A glutamate on an exposed helix, surrounded by alanines, valines and a leucine, marks this site on an ATP-binding protein from Rhodococcus. The binder is an antibody Fv, numbered sequentially along each chain. Every structure and binding outcome here comes from computation, not measurement.

Target: MLTITTGLPGAGKTTFARAWVATDPQRRARVNRDDLRAMLFDAHGVLDPEQEDAVTAIERAAVANLLGVGMDVIVDATHLTDARRAVWTELAAVMGHDVVTHVIDTPVEECIRRDAARGAAGGRCVGADVITALDEKRRLAALDRG

Starting design: VH: EVQLQESGPSLVKPSQTLSLTCSVTGDSLDGFFDSWIRKFPGNKLEYMGYILPFGKENYHPSLKSRISITRDTSKNQHYLQLSSVTTEDTATYYCANAAPTYWGEGTLVTVSA VL: DIVLTQSPATLSVTPGDSVSLSCRASQSVDISAHWYQQKSHESPRLLIKYTDESESGIPSRFSGSGSGTDFTLSINSVETEDFGMYFCQQFQKGPFTFGGGTKLEIK

Here is the predicted structure of the unmutated complex.
């Protein structure tokens, strides 16, 4: 089974995904793009195009291999556009699996507050302006579907 | 840049096995499965099947009893075998990589007595 | 199997015209519809992925739209190099399927 998260930065996606794995760590695995960047390149945030392409390929290969050996997998990322989610639906279809989308609908103000607190504690900080822009973009996309 | 090239016979007799090879050169950062697609006279395309990393195959249900897709990663090649061919298997055969982002040049295979 | 029906089968145009090609699925494929161009004696080329995302190197005159069961490929101001076959494909559910194609030809 493939699960993907969706939600703003600071919504609690990684907290949920880690807890989800912890419930059955022998059969559940988490894949996270930021952790791959750090592991492969000792970097935070967006890399140059060739490095980003390598991270994308390794992310997809990791998910495919884990599903192939019979694991349940959660892809821990924002997945805020239909196209970003469809990448995983297509991979799952190729692998013969269903996809579950786990929506984390934390209000934008709380996401901003949590993001700032994480940054103050030495973690990743995306920033209020970026989170607000992402929320606006996803709301406008939802109206176009509507 | 990824390049794919099909090779194999252009003429096969009914009841024989069609065997094609796909040779892949270059790097594909998008690809994680290798596939075969054919185009019949009249422009109908059929997704025949694919092979996943580590050897798991998936085939179109109508072909499942007579198709085999295999891979040799050391040669960067993958292969199609289609047994018990009939004249209805006459088509241009393409190998492909990814979903499918990259297509081979295609090879016309005629099944004729 | 999910059947993709493309219309029209043939579209005769003069260079500079703008055209729309239709693809309809027998059941929802969400946004997992992709478009390919195949010119005479060439292999197919991916134009549009995920309904509306252009593949790298594709001219901006090509665009895609739609969702669910109805999808459109639009070509704004057709150029002489654009004549050929156009196929839609669904990648939502196996077995994966293609439409029957639309031939774009010079009037």
């Amino acid at each position: 089974m493939l699960t993907i998260t969706t939600g703003l930065p600071g919504a609690g996606k990684t907290t949920f995904a880690r807890a989800w794995v912890a419930t059955d760590p022998q059969r559940r695995a988490r894949v996270n793009r930021d952790d791959l960047r750090a592991m492969l390149f000792d970097a935070h945030g967006v890399l140059d195009p060739e490095q980003e392409d390598a991270v994308t390929a390794i992310e997809r290969a990791a998910v495919a291999n884990l599903l192939g050996v019979g694991m349940d997998v959660i892809v821990d990322a924002t997945h805020l556009t239909d196209a970003r989610r469809a990448v995983w639906t297509e991979l799952a279809a190729v692998m013969g699996h269903d996809v579950v989308t786990h929506v984390i609908d934390t209000p934008v103000e709380e996401c901003i507050r949590r993001d700032a607190a994480r940054g103050a504690a030495g973690g990743r900080c995306v920033g209020a302006d970026v989170i607000t822009a992402l929320d606006e973009k996803r709301r406008l996309a939802a109206l176009d579907r509507g | 840049e990824v390049q794919l090239q099909e090779s194999g016979p252009s003429l096969v007799k009914p009841s024989q096995t069609l065997s094609l090879t796909c040779s892949v050169t270059g790097d594909s950062l998008d690809g994680f499965f290798d596939s075969w697609i054919r185009k019949f006279p009249g422009n109908k395309l059929e997704y025949m099947g694919y092979i996943l990393p580590f050897g798991k195959e998936n085939y179109h249900p109508s072909l499942k009893s007579r198709i085999s897709i295999t891979r040799d990663t050391s040669k960067n090649q993958h292969y199609l075998q289609l047994s018990s061919v009939t004249t209805e298997d006459t088509a241009t055969y393409y190998c492909a990589n990814a979903a499918p982002t990259y297509w081979g040049e295609g090879t016309l295979v005629t099944v004729s007595a | 199997d999910i059947v993709l029906t493309q219309s029209p089968a043939t579209l005769s145009v003069t260079p500079g015209d703008s055209v729309s090609l239709s693809c309809r699925a027998s059941q929802s494929v969400d946004i997992s519809a992709h478009w390919y161009q195949q010119k005479s004696h060439e292999s197919p080329r991916l134009l549009i992925k995920y309904t509306d995302e252009s593949e790298s190197g594709i001219p901006s005159r090509f665009s895609g739209s739609g969702s669910g069961t109805d999808f459109t490929l639009s070509i704004n101001s057709v150029e002489t190099e654009d004549f050929g076959m156009y196929f839609c494909q669904q990648f939502q559910k196996g077995p994966f399927t293609f439409g029957g194609g639309t031939k774009l030809e010079i009037k």

Initially, light S32 and H34 hydrogen-bond to that glutamate, target E90, and light E53 forms a salt bridge with target R84. Aromatic residues from both chains surround target V94. Below, heavy and light mark binder residues, and all others are the target's.

## Step 1: light 31

Problem: Would light I31A loosen the starting design's grip on the target?

Solution: No, its predicted grip tightens greatly, and the mutation is kept. In CDR-L1, isoleucine lies against D82, A83 and A86, while alanine meets only D82. Light Y50 gains a hydrogen bond to E90, and light F91 leaves V94. The smaller side chain may let the helix settle more comfortably.

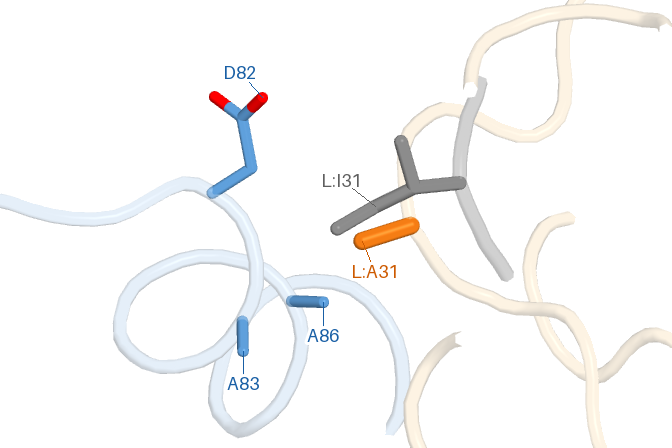
Light I31A beside D82, A83 and A86, with the old side chain gray, the new one orange and target residues blue. Only one of the repeated predictions is pictured each time, with dashes for its possible hydrogen bonds; the description keeps to bonds found in a majority of the models.

## Step 2: heavy 30 and 32, light 32

Problem: Are heavy D30Q, heavy F32M and light S32L together neutral for binding?

Solution: No, they are predicted to be very detrimental, and the complex cannot be modelled reliably. Heavy D30 only grazes A57 and R60, but heavy F32 covers A64, L91, V94 and M95. Leucine also cannot reproduce the hydrogen bond from light S32 to E90. Either of these last two substitutions could be responsible.

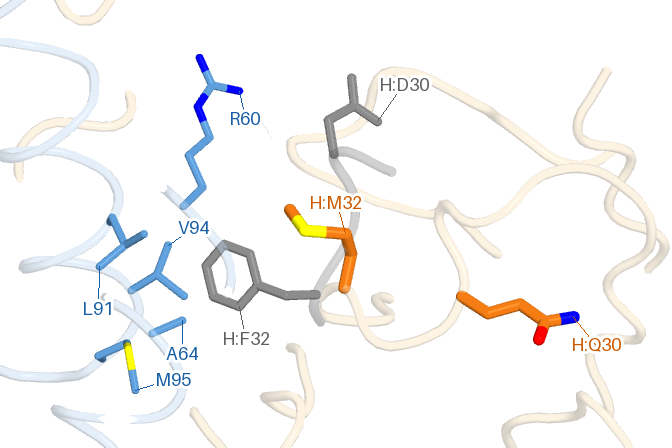
Heavy F32M and D30Q, overlaid on the earlier pose, near R60, A64, L91, V94 and M95.

## Step 3: heavy 30, light 93 and 96

Problem: Which way does binding move with heavy D30I, light K93M and light F96V?

Solution: Sharply downward, in the prediction. Light F96, in CDR-L3, rests on A93 and V94, which valine fails to reach. The isoleucine finds no stable contact, and the methionine just brushes A93. Heavy F33 and light F91 gain some packing, but the missing ring plausibly costs more.

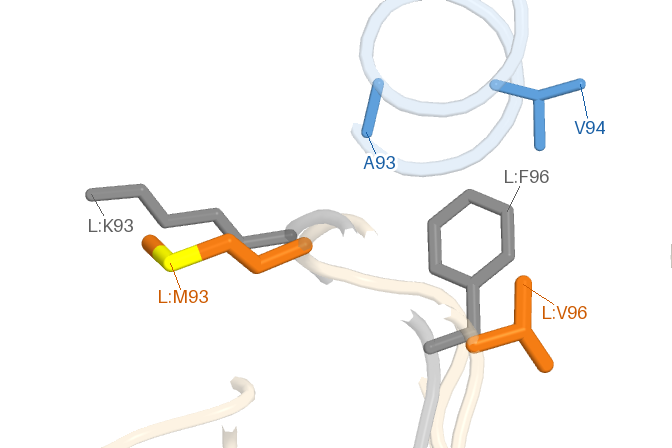
Light F96V and K93M beside A93 and V94.

## Step 4: light 32

Problem: How does light S32Y compare with the best design so far?

Solution: It probably underperforms badly, with no dependable model of the complex. The CDR-L1 serine sits against E90 and hydrogen-bonds to it. Tyrosine also carries a hydroxyl, but on a long ring that probably cannot fit here.

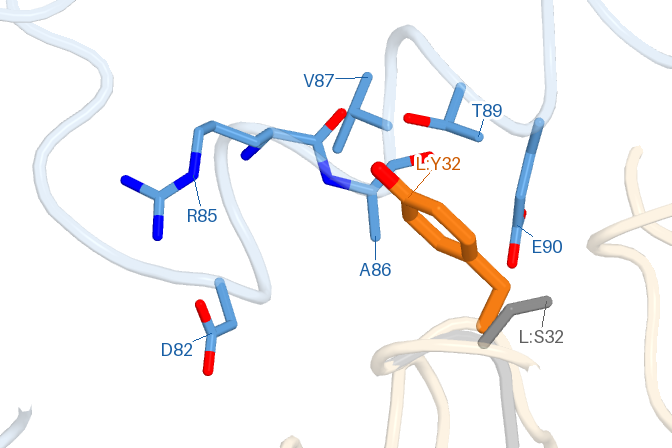
Light S32Y, overlaid on the earlier pose, near D82, A86 and E90.

## Step 5: heavy 32 and 33, light 91

Problem: What do heavy F32M, heavy F33Y and light F91Y do to complex formation?

Solution: It is predicted to be disfavoured. The methionine keeps A64 and L91 and adds R60, but gives up V94 and M95. The heavy and light tyrosines retain their predecessors' contacts, V94 and E90 respectively, without new hydrogen bonds to the target. No single mutation can be blamed.

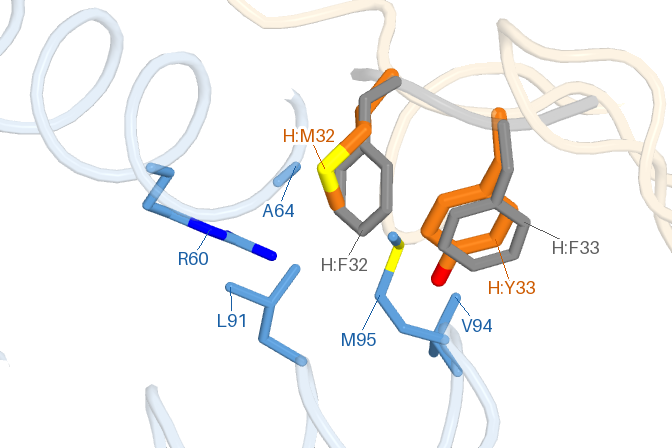
Heavy F32M and F33Y near R60, A64, L91, V94 and M95.

## Step 6: heavy 32

Problem: True or false: with heavy F32R, the binder falls behind the best design so far.

Solution: True, it is predicted to bind less well. This CDR-H1 phenylalanine covers A64, L91, V94 and M95, whereas arginine holds no lasting contact. A charged group probably suits this hydrophobic patch poorly.

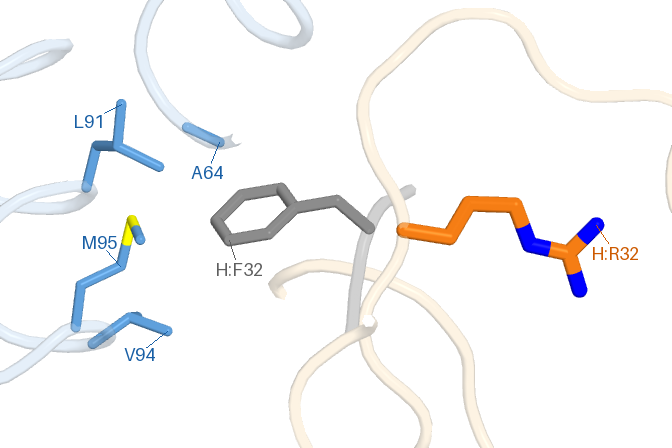
Heavy F32R beside A64, L91, V94 and M95.

## Step 7: heavy 50

Problem: Would heavy Y50F cost the binder grip?

Solution: Yes, its predicted grip loosens drastically, and its placement becomes uncertain. The CDR-H2 tyrosine leans on V94 and hydrogen-bonds to its backbone. Phenylalanine lacks only the hydroxyl, suggesting that this bond, near the end of the helix, anchors the binder.

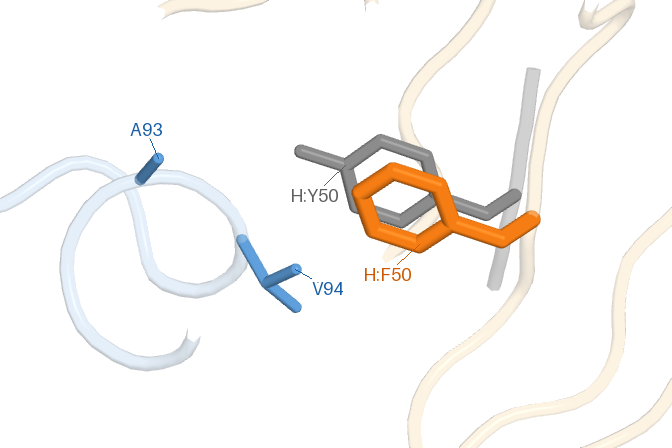
Heavy Y50F beside A93 and V94.

## Step 8: light 94

Problem: Is light G94R a neutral change?

Solution: No, it is predicted to be beneficial, and it is kept. The CDR-L3 glycine makes no stable contact, while arginine just reaches A93, V94 and G96. Such faint contacts explain little, though positive charge generally suits the exposed carbonyls at a helix's C-terminal end.

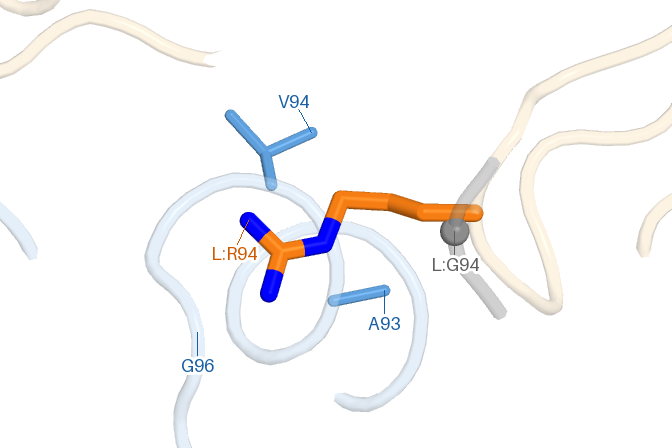
Light G94R near A93, V94 and G96.

## Step 9: light 31

Problem: In which direction does light A31Y shift binding?

Solution: Downward: predicted binding deteriorates. Tyrosine keeps the alanine's contact with D82 and even adds a hydrogen bond to it. Since isoleucine also trails alanine, small size seems to matter more here than extra contacts.

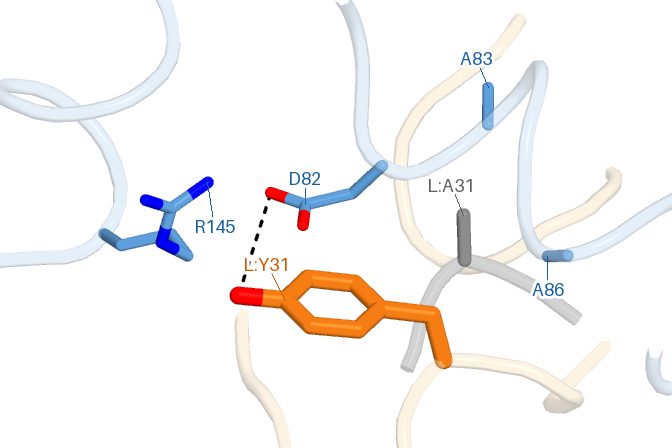
Light A31Y near D82, A83, A86 and R145.

## Step 10: heavy 32 and 33, light 91

Problem: How do heavy F32L, heavy F33Y and light F91G measure up to the best design so far?

Solution: They probably outperform it, and all three are kept. The leucine trades the hydrophobic patch for R60 and A61, and the tyrosine stays on V94. Glycine removes a ring pressed against E90 and only skims E90 and A93. Light S32 loses its packing on E90 but keeps its hydrogen bond. Heavy F33Y also appears in step 5, so the gain may come from its new partners, perhaps through reduced crowding.

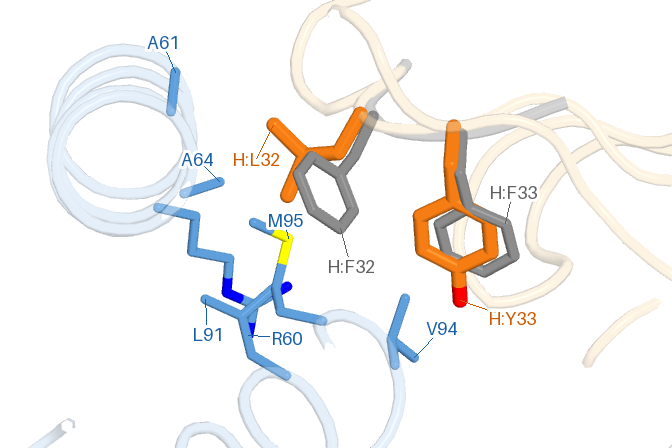
Heavy F32L and F33Y near R60, A61, L91 and V94.

## Step 11: heavy 99, light 32 and 96

Problem: How do heavy A99H, light S32Y and light F96D affect complex formation?

Solution: It is predicted to be strongly disfavoured, with no trustworthy bound arrangement. Histidine enlarges a CDR-H3 residue that borders E90, and aspartate replaces the ring on A93 and V94 with a charge. Light S32Y, which replaces an E90 hydrogen-bond partner, is very damaging alone in step 4 and could suffice here.

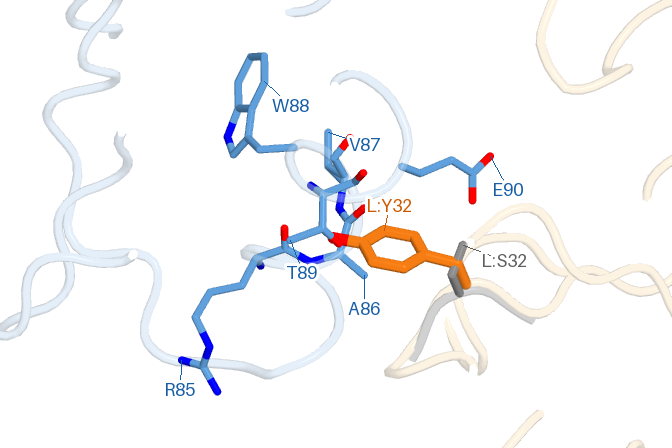
Light S32Y, overlaid on the earlier pose, near A86, T89 and E90.

## Step 12: heavy 53

Problem: True or false: heavy P53F weakens binding relative to the best design so far.

Solution: False, it is predicted to bind about as well, and it is not kept. The CDR-H2 proline has no consistent contact, while phenylalanine reaches A64 and N65. Neighbouring heavy F54 shifts from N65 to M95, so the gains and losses may cancel.

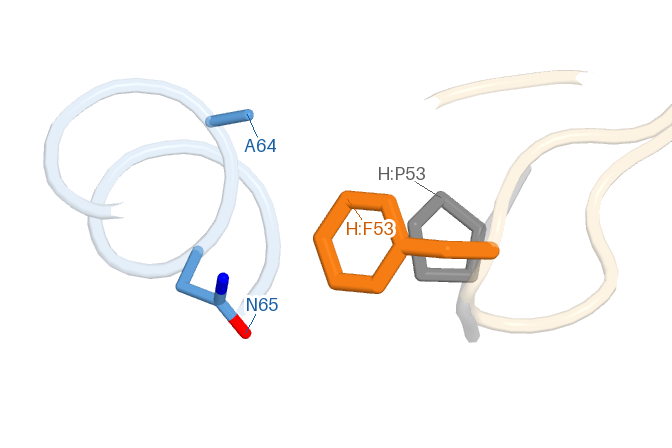
Heavy P53F beside A64 and N65.

## Step 13: light 96

Problem: Would the light F96Y variant lose grip?

Solution: Yes, its modelled grip loosens. Tyrosine stays on V94 and hydrogen-bonds to its backbone, but loses A93. Light Y50 also gains a hydrogen bond to E90. Heavy Y50 already engages the V94 backbone, so a second hydroxyl may not repay the cost of burying it.

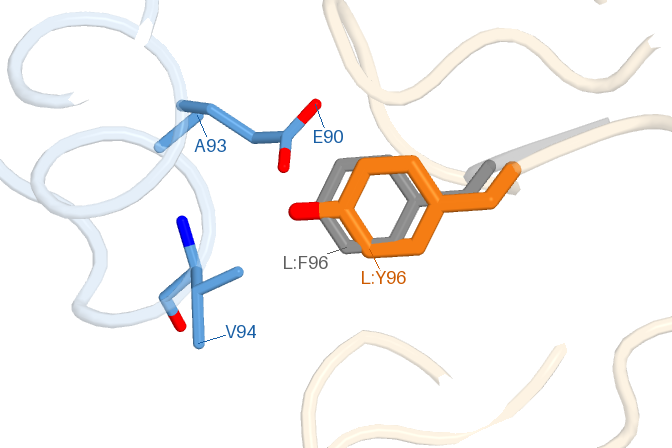
Light F96Y near E90, A93 and V94.

## Step 14: heavy 33, light 50 and 91

Problem: Is combining heavy Y33F, light Y50I and light G91S neutral?

Solution: No, it is predicted to be highly detrimental, leaving the docking unresolved. Light Y50, in CDR-L2, spans A83, A86, V87 and E90, a stretch isoleucine probably cannot cover. The other mutations remove a hydroxyl near V94 and add one near E90, and may contribute.

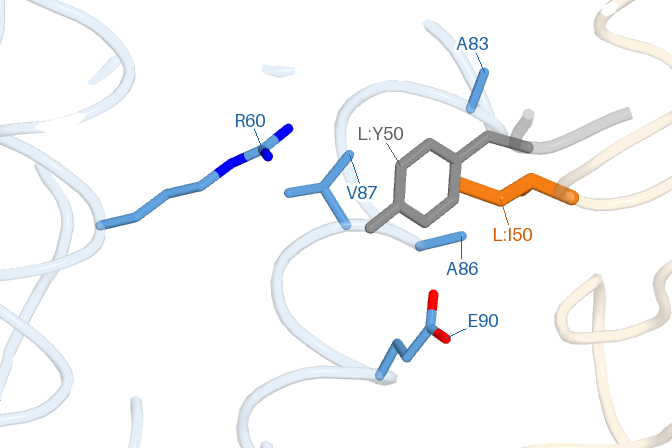
Light Y50I near A83, A86, V87 and E90.

## Step 15: heavy 30, light 33 and 52

Problem: Where do heavy D30T, light A33L and light D52E take binding?

Solution: Upward: predicted binding improves, and all three are kept. In CDR-L2, the longer glutamate settles against A83, which aspartate only grazes. Threonine loses a faint contact with A57, and light 33 has no stable target contact before or after. The A83 packing may help, but so might indirect effects on loop shape.

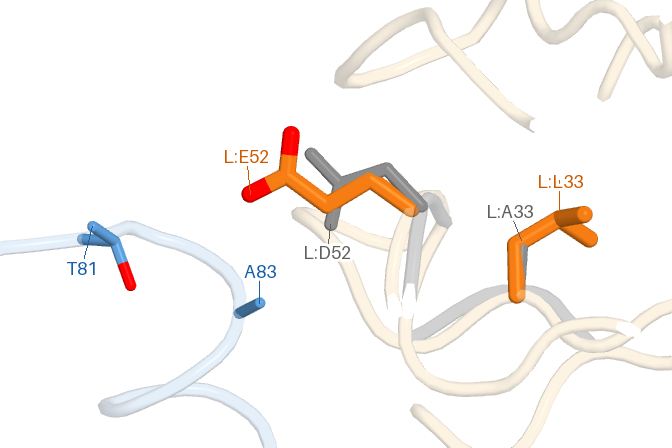
Light D52E and A33L near T81 and A83.

## Step 16: heavy 54, light 50 and 94

Problem: How does a variant with heavy F54W, light Y50H and light R94S compare with the best design so far?

Solution: It probably underperforms. Tryptophan keeps G68 and exchanges N65 for A64 and M95. Histidine retains A83, A86 and V87 and hydrogen-bonds to E90, but light S32 loses its own bond there. Serine forfeits the hydrogen bond that light R94 by now makes to the A93 backbone, a plausible cost given step 8.

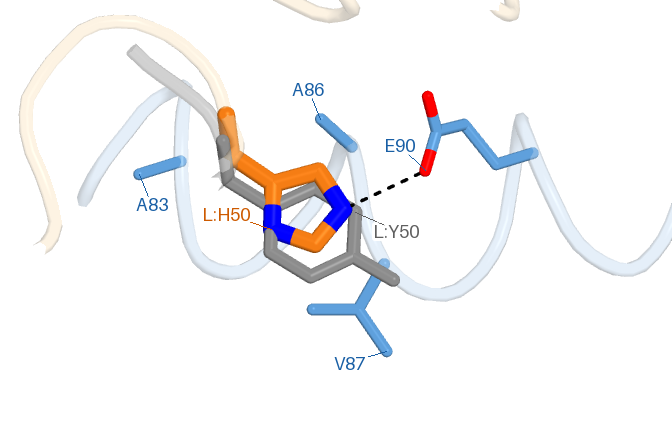
Light Y50H beside A83, A86, V87 and E90.

## Step 17: heavy 52 and 101, light 96

Problem: What happens to complex formation with heavy L52I, heavy T101E and light F96A?

Solution: It is predicted to be disfavoured. Isoleucine preserves the leucine's contact with M95, and heavy 101 stays out of stable contact. Alanine abandons V94, the likeliest cost, although light Y50 gains a hydrogen bond to E90.

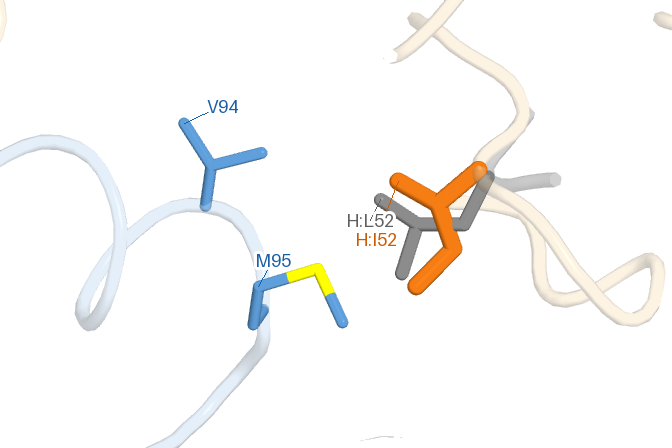
Heavy L52I beside V94 and M95.

## What the target wants

The best design overall comes from step 15 and is predicted to bind far better than the start, with a confidently modelled interface. It carries heavy D30T, F32L and F33Y, and light I31A, A33L, D52E, F91G and G94R.

Final design: VH: EVQLQESGPSLVKPSQTLSLTCSVTGDSLTGLYDSWIRKFPGNKLEYMGYILPFGKENYHPSLKSRISITRDTSKNQHYLQLSSVTTEDTATYYCANAAPTYWGEGTLVTVSA VL: DIVLTQSPATLSVTPGDSVSLSCRASQSVDASLHWYQQKSHESPRLLIKYTEESESGIPSRFSGSGSGTDFTLSINSVETEDFGMYFCQQGQKRPFTFGGGTKLEIK

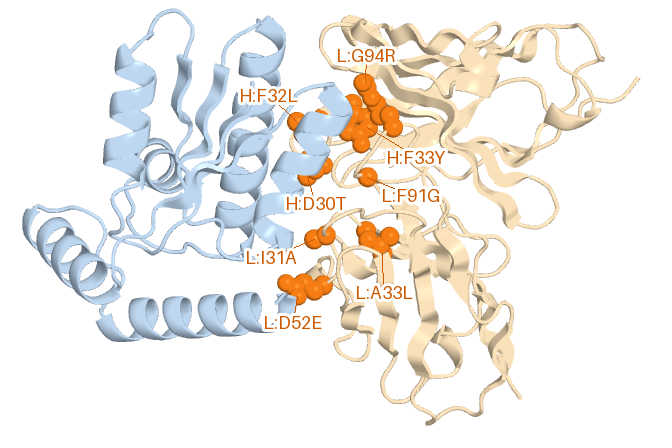
The final complex, with the target pale blue, the binder pale orange and side chains that differ from the start as orange spheres.

The predictions favour compact hydrogen-bond donors around E90, namely light S32 and H34. At the helix end, they favour the hydroxyl of heavy Y50 on the V94 backbone, rings at heavy 33 and light 96 against V94, and arginine at light 94 reaching A93.

Along the helix, light Y50 covers A83 through E90, light E53 pairs with R84, and light 31 does best as alanine. Heavy L32, L52 and F54 supply hydrophobic packing on R60 and A61, M95, and N65 and G68 respectively. Heavy L32, light G91 and light E52 are supported only in combination with other mutations.

The predictions discourage bulk at light 31 and 32, arginine at heavy 32, removing the heavy Y50 hydroxyl, and every tested replacement of light F96. An added contact or hydrogen bond does not by itself improve predicted binding.